Binding a DUF192 domain with a nanobody: questions and predictions

The target is a DUF192 domain-containing protein, and the binder is a nanobody; both are numbered sequentially along the chain shown.

Target sequence: MAQWRNGNGMLTVSDAREGQGPRAPETPEAPAIPLRIAATYRTRSRGLLGQDGIDGALLITPCGSVHTFGMRFTIDVAYVDRKFNVIAVRTMKPGRLGLPRLRARHVIESEAGAMESWGLRPGTRVSIVQEETDRVR

Starting nanobody, the first template: EVQLVESGGGLVQAGGSLRLFCAASGFTLSDYDMAWLRQAPGKRREWVALIFDDGETYYADSVKDRFTISRDNAKNTVSLQMNSLKPEDTAIYFCARLDAKAPTLWGQGTQVTVSS

A model of the two together, with the target as the first chain:
């Protein structure tokens, strides 16, 4: 998998079985959630700051802990491990400091309530596909 | 050794002003975002102000227009100018270094007491 870069992608929430072992029942269509990707220091440090909401989600990577200082809306925060398993999900009001998660390698942020509607919860696995933004791929 | 040391706290009358300083040693402060937080007795630590590495600033609503965070990279310090102080501002004030969104270093704090 290529190294993460700032840009856009798609997030899907699926069973943790990653397409091996017992096959999950056929899901008619896992929804593709619009994803923004913050992979540089500047974008990781700002997150959703200055915004009033987000369509879809923001991936912050690498990341193991977050704060909501200066934010203007309440978010859901998912802590995700190296294998893209969701470790924990927390709702965070603006101006708060989150607890670090030693196993977290990524954080996903969304509007509060959105992760519940996507079925994104502790123990689920997420898949991320980054859109190509450069000329050669 | 890497550390942050706050100073400038003290007792001040309501309506008065105070300036806090946070001195960084062992690292270059301008490479990091920095924040001030405070903790009143029996309460959770509360965010006060944030300054990004490029100088952009944000404030908690409770202190907006009264407090100013600033950075002096030549002195490797961050400061917090506090004007129009209220008894509700009484707390231990902490400086924190942020690595992206994660606080990675804390100072020991400096006490500010605002008398009515």
């Amino acid at each position: 998998m290529a190294q993460w870069r700032n840009g856009n992608g798609m997030l899907t929430v699926s069973d943790a079985r990653e397409g091996q072992g017992p096959r999950a029942p056929e899901t008619p269509e896992a929804p593709a959630i619009p994803l923004r990707i913050a992979a540089t220091y500047r974008t990781r440090s700002r997150g959703l700051l200055g915004q009033d909401g987000i369509d879809g989600a923001l991936l912050i990577t690498p990341c193991g802990s977050v704060h909501t200082f200066g934010m203007r809306f309440t978010i859901d925060v998912a802590y995700v491990d190296r294998k893209f398993n969701v470790i924990a999900v927390r709702t965070m009001k603006p101006g708060r400091l989150g607890l670090p998660r030693l196993r977290a390698r990524h954080v996903i942020e969304s509007e509060a309530g959105a992760m519940e509607s996507w079925g994104l919860r502790p123990g689920t696995r997420v898949s991320i596909v980054q859109e190509e933004t450069d000329r050669v791929r | 050794e890497v550390q942050l040391v706050e100073s400038g706290g003290g007792l001040v009358q309501a309506g008065g002003s105070l300036r806090l300083f946070c001195a960084a040693s062992g690292f270059t402060l301008s490479d990091y975002d920095m924040a001030w937080l405070r903790q009143a007795p029996g309460k959770r630590r509360e965010w006060v102000a944030l300054i990004f590495d490029d100088g952009e600033t944000y404030y908690a609503d409770s202190v907006k227009d009264r407090f100013t965070i600033s950075r002096d990279n030549a002195k490797n310090t961050v400061s917090l100018q506090m004007n129009s102080l209220k008894p509700e501002d009484t707390a231990i004030y902490f400086c924190a270094r942020l690595d992206a969104k994660a606080p990675t270093l804390w100072g020991q704090g400096t006490q500010v007491t605002v008398s009515s």

Everything said here about structure and binding comes from computer prediction, not from measurement.

A variant of the template carries two neighbouring CDR3 substitutions, K101R and A102G. How does it compare?

Prediction: it is a much poorer predicted binder, and the template stays. In the template, Lys101 packs on the target's Ser45, Val66 and His67, hydrogen-bonds to the backbone of His67 and forms a salt bridge with Glu109, while Ala102 packs on Ser65. Neither new residue is placed reliably in the model, so the contacts cannot say why the variant fails.

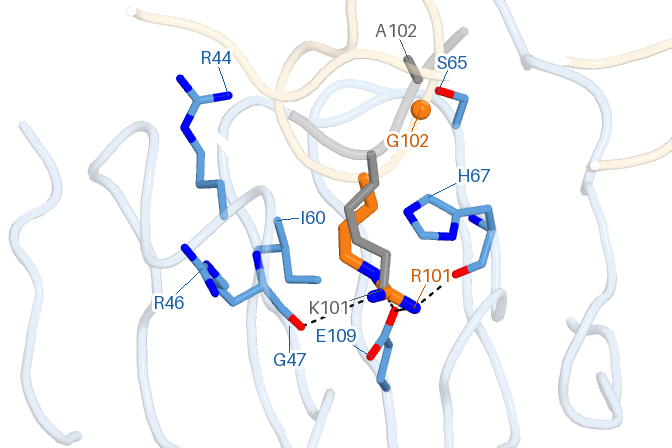
K101R and A102G in close-up, with the old side chains gray, the new ones orange and target residues including Ser65, His67 and Glu109 blue. Throughout, dashed lines are the polar contacts of just the one model drawn; some don't hold up in repeat predictions, and the text doesn't count them.

The next variant joins D33L in CDR1 to K101R in CDR3. Does the modelled interface change?

Prediction: it deteriorates, and the template is kept. Asp33 hydrogen-bonds to the target's Tyr41 through both backbone and side chain and packs on it; Leu33 keeps only the backbone bond. Arg101 holds the salt bridge with Glu109 and the bond to the His67 backbone, and adds packing on Arg44. The loss of a polar side chain at 33 may therefore matter, though the two substitutions are not separated.

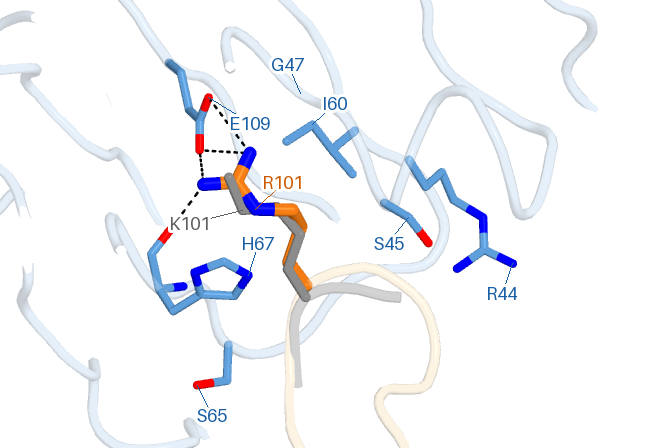
K101R in close-up, with target residues including Arg44, Ser45, His67 and Glu109.

Two CDR1 substitutions, D31M and D33Y, are made together. Is the variant a better or a poorer predicted binder?

Prediction: poorer, so the template remains. Residue 31 barely meets the target's Tyr41 either way. Tyr33 keeps the backbone bond to Tyr41, packs on Tyr41 and Ser45, and hydrogen-bonds to the backbone of Arg42, but Phe52 and Lys101 stop packing on Ser45. One inference is that a large side chain at 33 crowds its neighbours, costing as much as it gains.

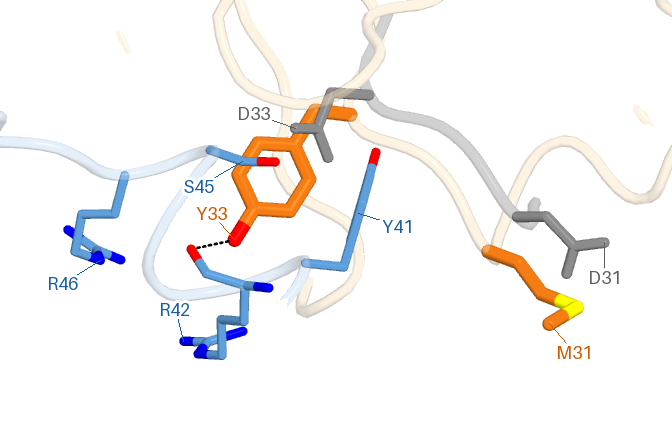
D33Y and D31M in close-up, with the target's Tyr41, Arg42, Ser45 and Arg46.

Now D33S in CDR1 is paired with L50E in CDR2. Where does this variant land against the template?

Prediction: it is inferior by the score, and the template holds. Ser33 keeps the backbone bond to the target's Tyr41 but loses the side-chain bond and packing that Asp33 had. Leu50 hardly meets Phe69, whereas Glu50 packs on it. Elsewhere Asp99 gains a salt bridge with Arg44, while Leu37 loses Phe69 and Leu98 loses His67. A charged side chain probably suits the aromatic Phe69 less well than a nonpolar one.

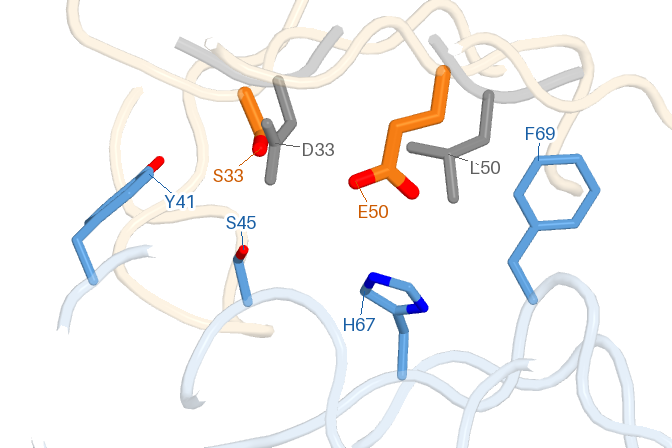
D33S and L50E in close-up, with the target's Tyr41, Ser45, His67 and Phe69.

This variant brings D33F in CDR1 and A100N in CDR3. What becomes of predicted binding?

Prediction: the variant is inferior by the score, and the template is unchanged. Phe33 keeps the backbone bond to the target's Tyr41 and spreads over Tyr41, Arg42, Ser45 and Arg46. Asn100 swaps the packing of Ala100 on Tyr41 and Ser45 for hydrogen bonds to Arg44, the Ser45 region and the backbone of Pro62. Leu37 loses Phe69 and Phe52 loses Ser45. As with Tyr33, bulk at 33 may disturb the packing nearby, but Asn100 could share the blame.

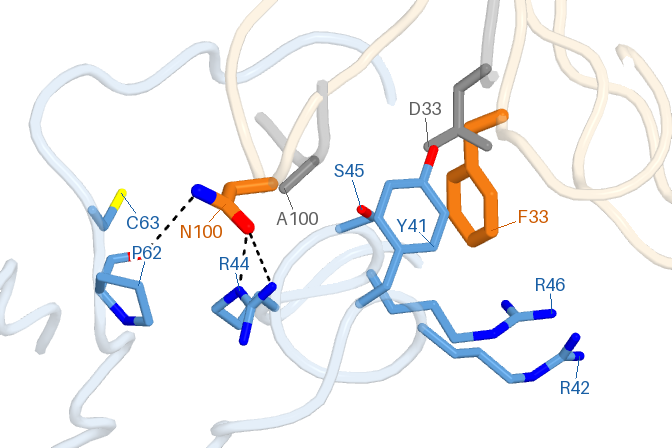
A100N and D33F in close-up, with target residues including Tyr41, Arg42, Arg44 and Pro62.

In CDR3, A100P and A102G are introduced together. Does the variant overtake the template?

Prediction: no, it is a much poorer predicted binder, and the template stays. Pro100 packs on the target's Tyr41, Arg44 and Ser45 just as Ala100 does, and the backbone of Gly102 hydrogen-bonds to Ser65 where Ala102 packed on it. Leu37 loses Phe69 and Leu98 loses His67. These modest changes do not explain so large a drop. Glycine's extra flexibility is a possible cause, not an established one.

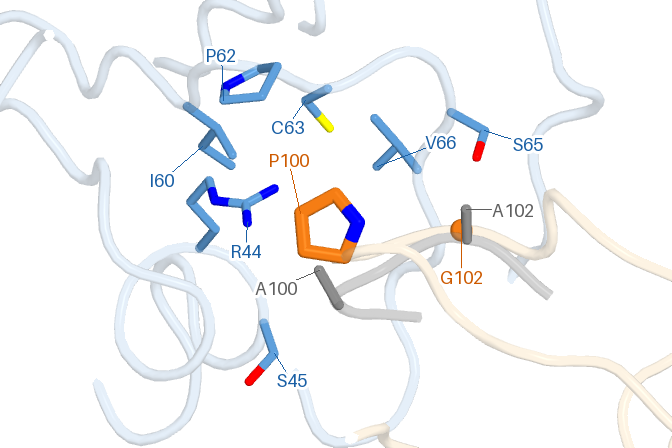
A100P and A102G in close-up, with target residues including Arg44, Ser45, Cys63 and Ser65.

Two CDR2 positions change: E56Y and Y58R. How does the modelled interface respond?

Prediction: it deteriorates greatly, and the template is retained. In the template, Glu56 forms a salt bridge with the target's Arg46, and Tyr58 packs on Leu49 and Gly70. The new residues have no reliable placement. Still, removing a negative charge and adding a positive one beside an arginine is a plausible reason for the loss.

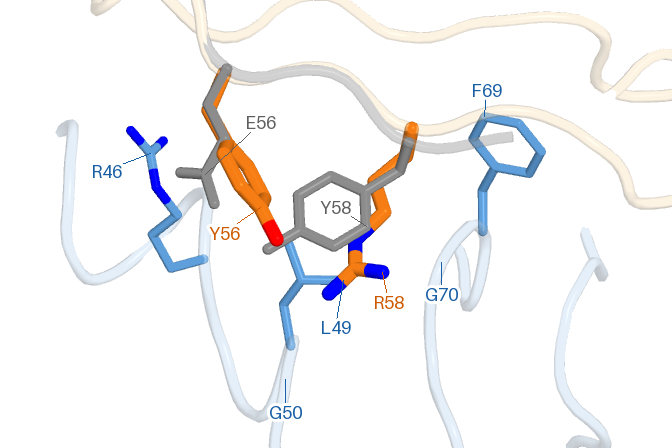
Y58R and E56Y in close-up, with target residues including Arg46, Leu49 and Gly70.

The CDR3 substitutions D99E and K101Y are combined. Is this variant superior or inferior by the score?

Prediction: it is far inferior, and the template stands. Asp99 barely reaches the target's Tyr41, while Lys101 packs on Ser45, Val66 and His67, bonds to the His67 backbone and pairs with Glu109. The model gives neither new residue a dependable position, so the contacts leave the result unexplained.

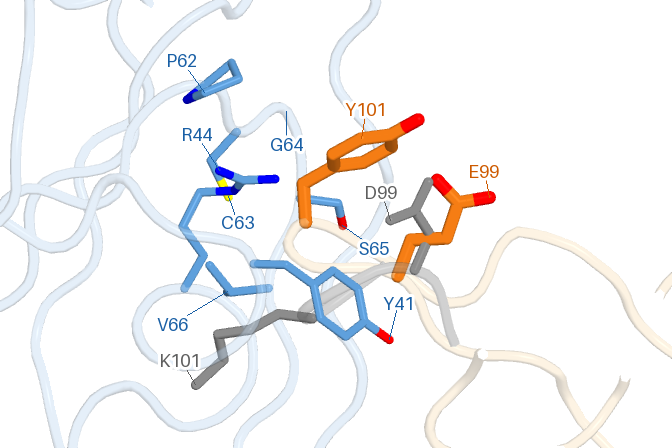
K101Y and D99E in close-up, with target residues including Tyr41, Arg44 and Ser65.

In CDR1, D31T and D33S are made together. What does the score do?

Prediction: it hardly moves; the variant is about level with the template, which is kept. Thr31, like Asp31, only grazes the target's Tyr41. Ser33 gives up the side-chain bond and packing of Asp33 but keeps the backbone bond to Tyr41. Asp54 loses its salt bridge with Arg42, while Tyr32 gains packing on Tyr41. A small side chain at 33 appears tolerable, perhaps because the backbone bond survives.

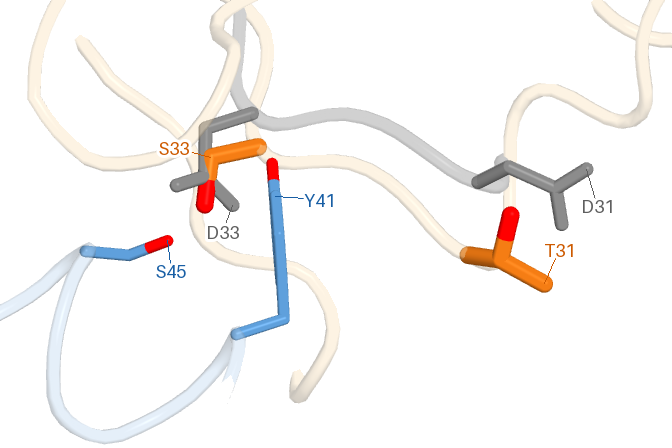
D33S and D31T in close-up, with the target's Tyr41 and Ser45.

K101R returns, this time with T104P, also in CDR3. How does the pair fare?

Prediction: it is a better predicted binder and becomes the new template. Arg101 leaves the contacts of Lys101, including Glu109, and packs on the target's Pro62, with its charge uncomfortably near that of Arg44. Thr104 had no steady contact; Pro104 packs on Leu97. Ala100 gains backbone bonds with Gly64 and Ser65, although Leu98 loses its backbone bond to Tyr41. Nonpolar contact between Pro104 and Leu97 may help, but the gain belongs to the pair.

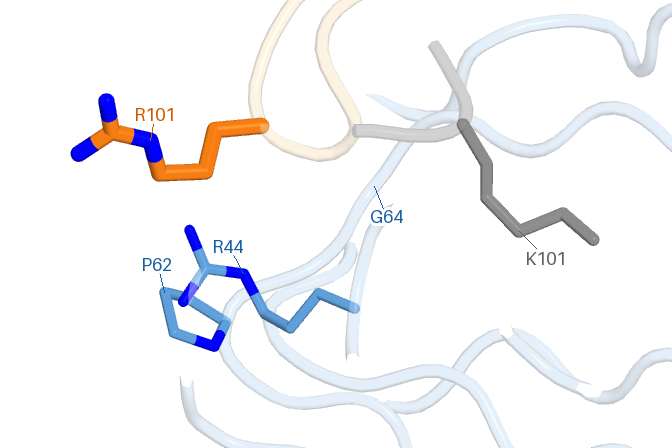
K101R in close-up, with the old binder laid onto the new pose and the target's Arg44, Pro62 and Gly64.

On this template, D99H and P104L alter CDR3. What follows?

Prediction: the modelled interface deteriorates badly, and the template does not change. His99 packs on the target's Tyr41, where Asp99 barely touched Ser65. Leu104 loses the Leu97 contact of Pro104. The whole pose shifts, and Ala100 gives up its backbone bonds with Gly64 and Ser65. Leucine is nonpolar too, so polarity alone does not explain the loss at 104; proline's rigidity may matter.

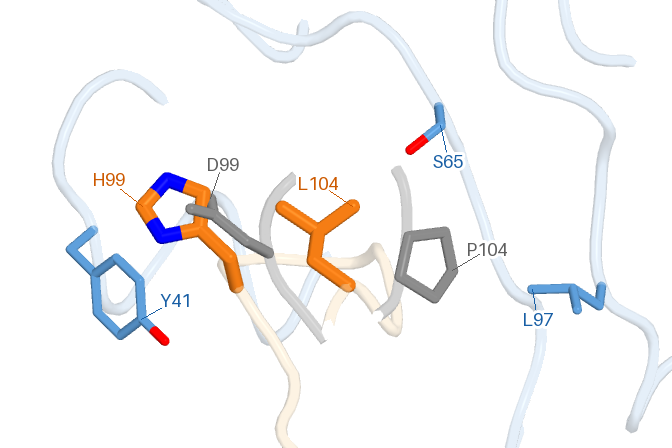
D99H and P104L in close-up, with the target's Tyr41, Ser65 and Leu97.

F52L in CDR2 is joined to A100P in CDR3. Does the variant beat the template?

Prediction: yes, it is superior by the score and becomes the new template. Leu52 keeps the packing of Phe52 on the target's Leu49 but drops Arg46. Pro100 retains Cys63 and the backbone bonds with Gly64 and Ser65, and adds packing on Tyr41, Arg44 and Ser45. The wider nonpolar contact of Pro100 is a likely contributor, though F52L is not tested apart.

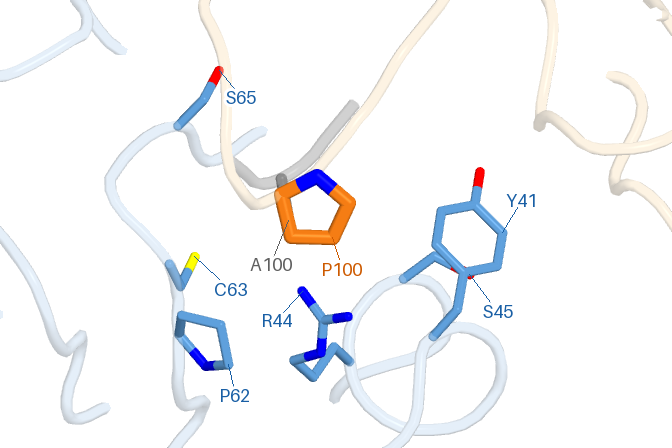
A100P in close-up, with target residues including Tyr41, Arg44, Cys63 and Ser65.

The next variant has Y32R in CDR1 and L98F in CDR3. How does it rate?

Prediction: as a poorer predicted binder, leaving the template in place. Arg32 only brushes the target's Tyr41, as Tyr32 did. Phe98 keeps the packing of Leu98 on His67 and Phe69 and adds Leu97. The contacts alone do not account for the decline; a new positive charge near the target's arginines may be part of it.

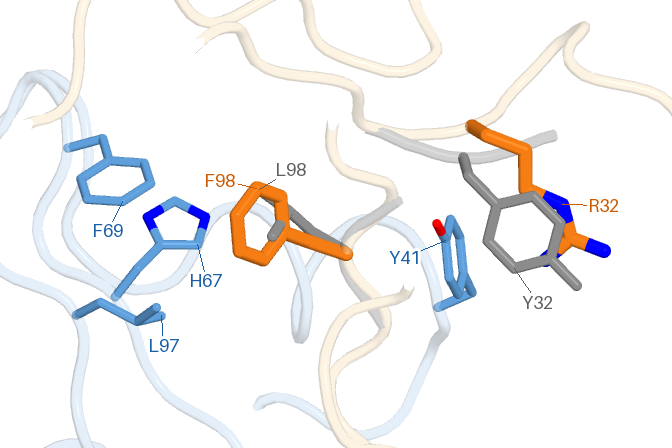
L98F and Y32R in close-up, with the target's Tyr41, His67, Phe69 and Leu97.

D31N in CDR1 accompanies P103R in CDR3. Better, poorer or level?

Prediction: poorer, and the template persists. Asn31 still barely meets the target's Tyr41, and Arg103 packs on the target's Pro100 as Pro103 did. The binder's own Pro100 loses its packing on Ser45. Trading a negative charge for a neutral group and adding a positive one may suit this arginine-rich surface poorly.

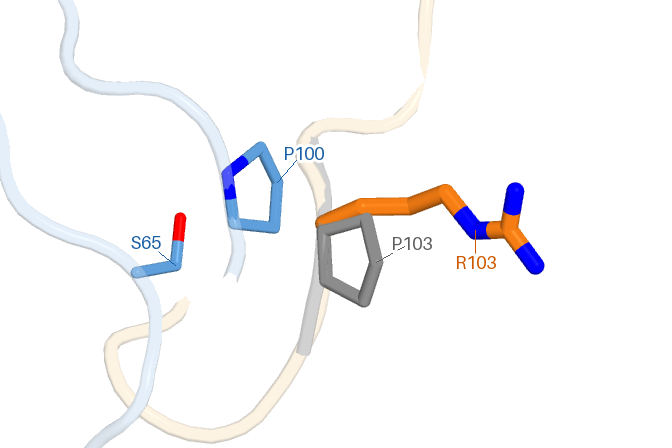
P103R in close-up, with the target's Ser65 and Pro100.

In CDR3, P100L and R101I are combined. Which way does the score go?

Prediction: neither way to speak of; the variant roughly ties with the template, which is kept. Leu100 holds the target's Tyr41, Arg44 and Ser45 and the backbone bonds with Gly64 and Ser65, but loses Cys63. Ile101 keeps Pro62 and picks up Cys63. Ala102 loses its backbone bond to Ser65, while Tyr58 gains one to Arg46. Nonpolar side chains seem acceptable at both positions, in keeping with the largely preserved packing.

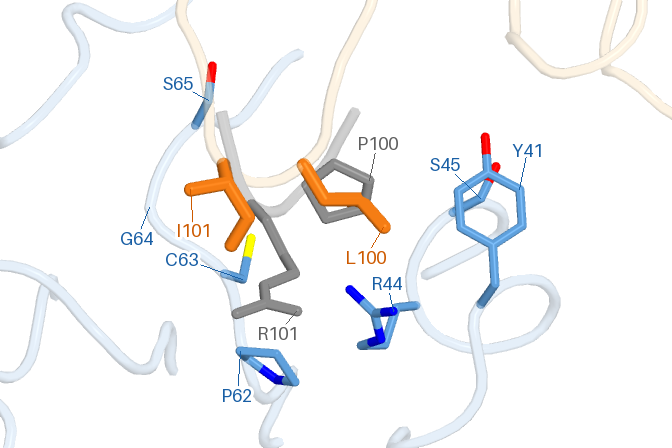
P100L and R101I in close-up, with target residues including Tyr41, Arg44, Pro62 and Cys63.

D99W and P100V sit side by side in CDR3. What is their combined effect?

Prediction: the modelled interface deteriorates, and the template remains. Trp99 packs on the target's Tyr41, which Asp99 barely touched. Val100 keeps the backbone bonds with Gly64 and Ser65 but packs only on Arg44, losing Tyr41, Ser45 and Cys63. The smaller nonpolar surface at 100 is a plausible reason, although Trp99 may contribute.

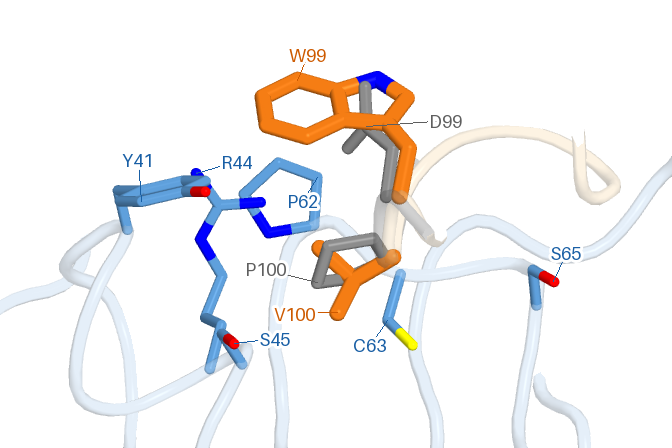
P100V and D99W in close-up, with target residues including Tyr41, Arg44, Ser45 and Cys63.

This variant puts D33A in CDR1 and A102Y in CDR3. How does it compare with the template?

Prediction: it is a better predicted binder and becomes the new template. Ala33 loses the side-chain bond of Asp33 to the target's Ser45 but keeps the backbone bond to Tyr41. Tyr102 barely touches Ser65 and loses the backbone bond that Ala102 made there. Tyr32 now packs on Tyr41, while Pro100 loses Ser45. A smaller, uncharged residue at 33 may let Tyr32 settle, but the contacts do not fully explain the gain or divide it between the two.

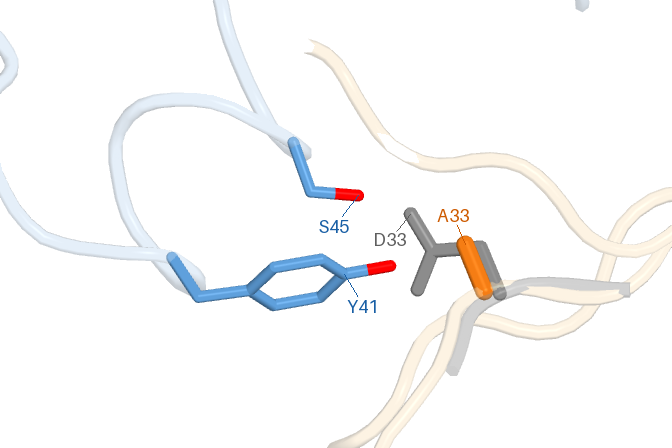
D33A in close-up, with the target's Tyr41 and Ser45.

That last variant is the best design overall, and a far better predicted binder than the starting nanobody. It carries D33A, F52L, A100P, K101R, A102Y and T104P.

Final nanobody: EVQLVESGGGLVQAGGSLRLFCAASGFTLSDYAMAWLRQAPGKRREWVALILDDGETYYADSVKDRFTISRDNAKNTVSLQMNSLKPEDTAIYFCARLDPRYPPLWGQGTQVTVSS

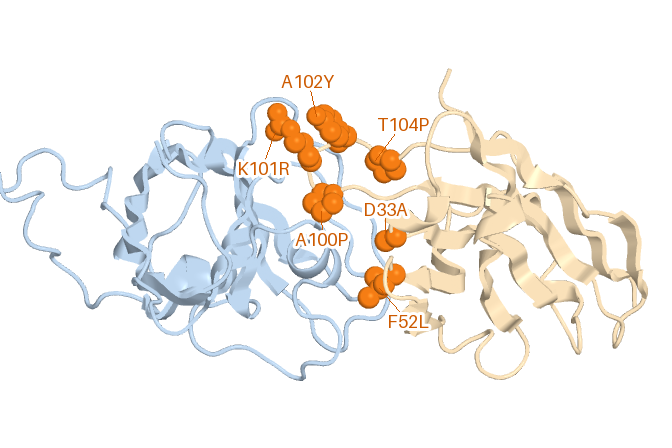
The whole final complex, with the target pale blue, the binder pale orange and the side chains that differ from the start shown as orange spheres.

What, then, do the predictions favor against this target? Its arginines call for negative charge: in the final model Asp53 pairs with Arg42, and Asp54 and Glu56 pair with Arg46. Changing Glu56 and Tyr58 together is heavily penalized. The target's Phe69 calls for nonpolar and aromatic neighbours, supplied by Ala35, Leu37, Trp47 and Leu98; glutamate at 50 appears in a poorer variant. Position 33 favors a small residue whose backbone still bonds to Tyr41: alanine is in the best design and serine can be level, while leucine, tyrosine and phenylalanine all occur in poorer variants. At 100, proline offers nonpolar contact beside backbone bonds with Gly64 and Ser65, and leucine looks comparable. At 104, proline packs on Leu97, and the variant with leucine there does much worse. Position 101 is more forgiving, since arginine and isoleucine both serve in the later templates. Glycine at 102 is best avoided, as both variants carrying it fall far behind, and so are changes to Asp99, since all three tried come with losses. Because every variant pairs two substitutions, these remain leanings, not proofs.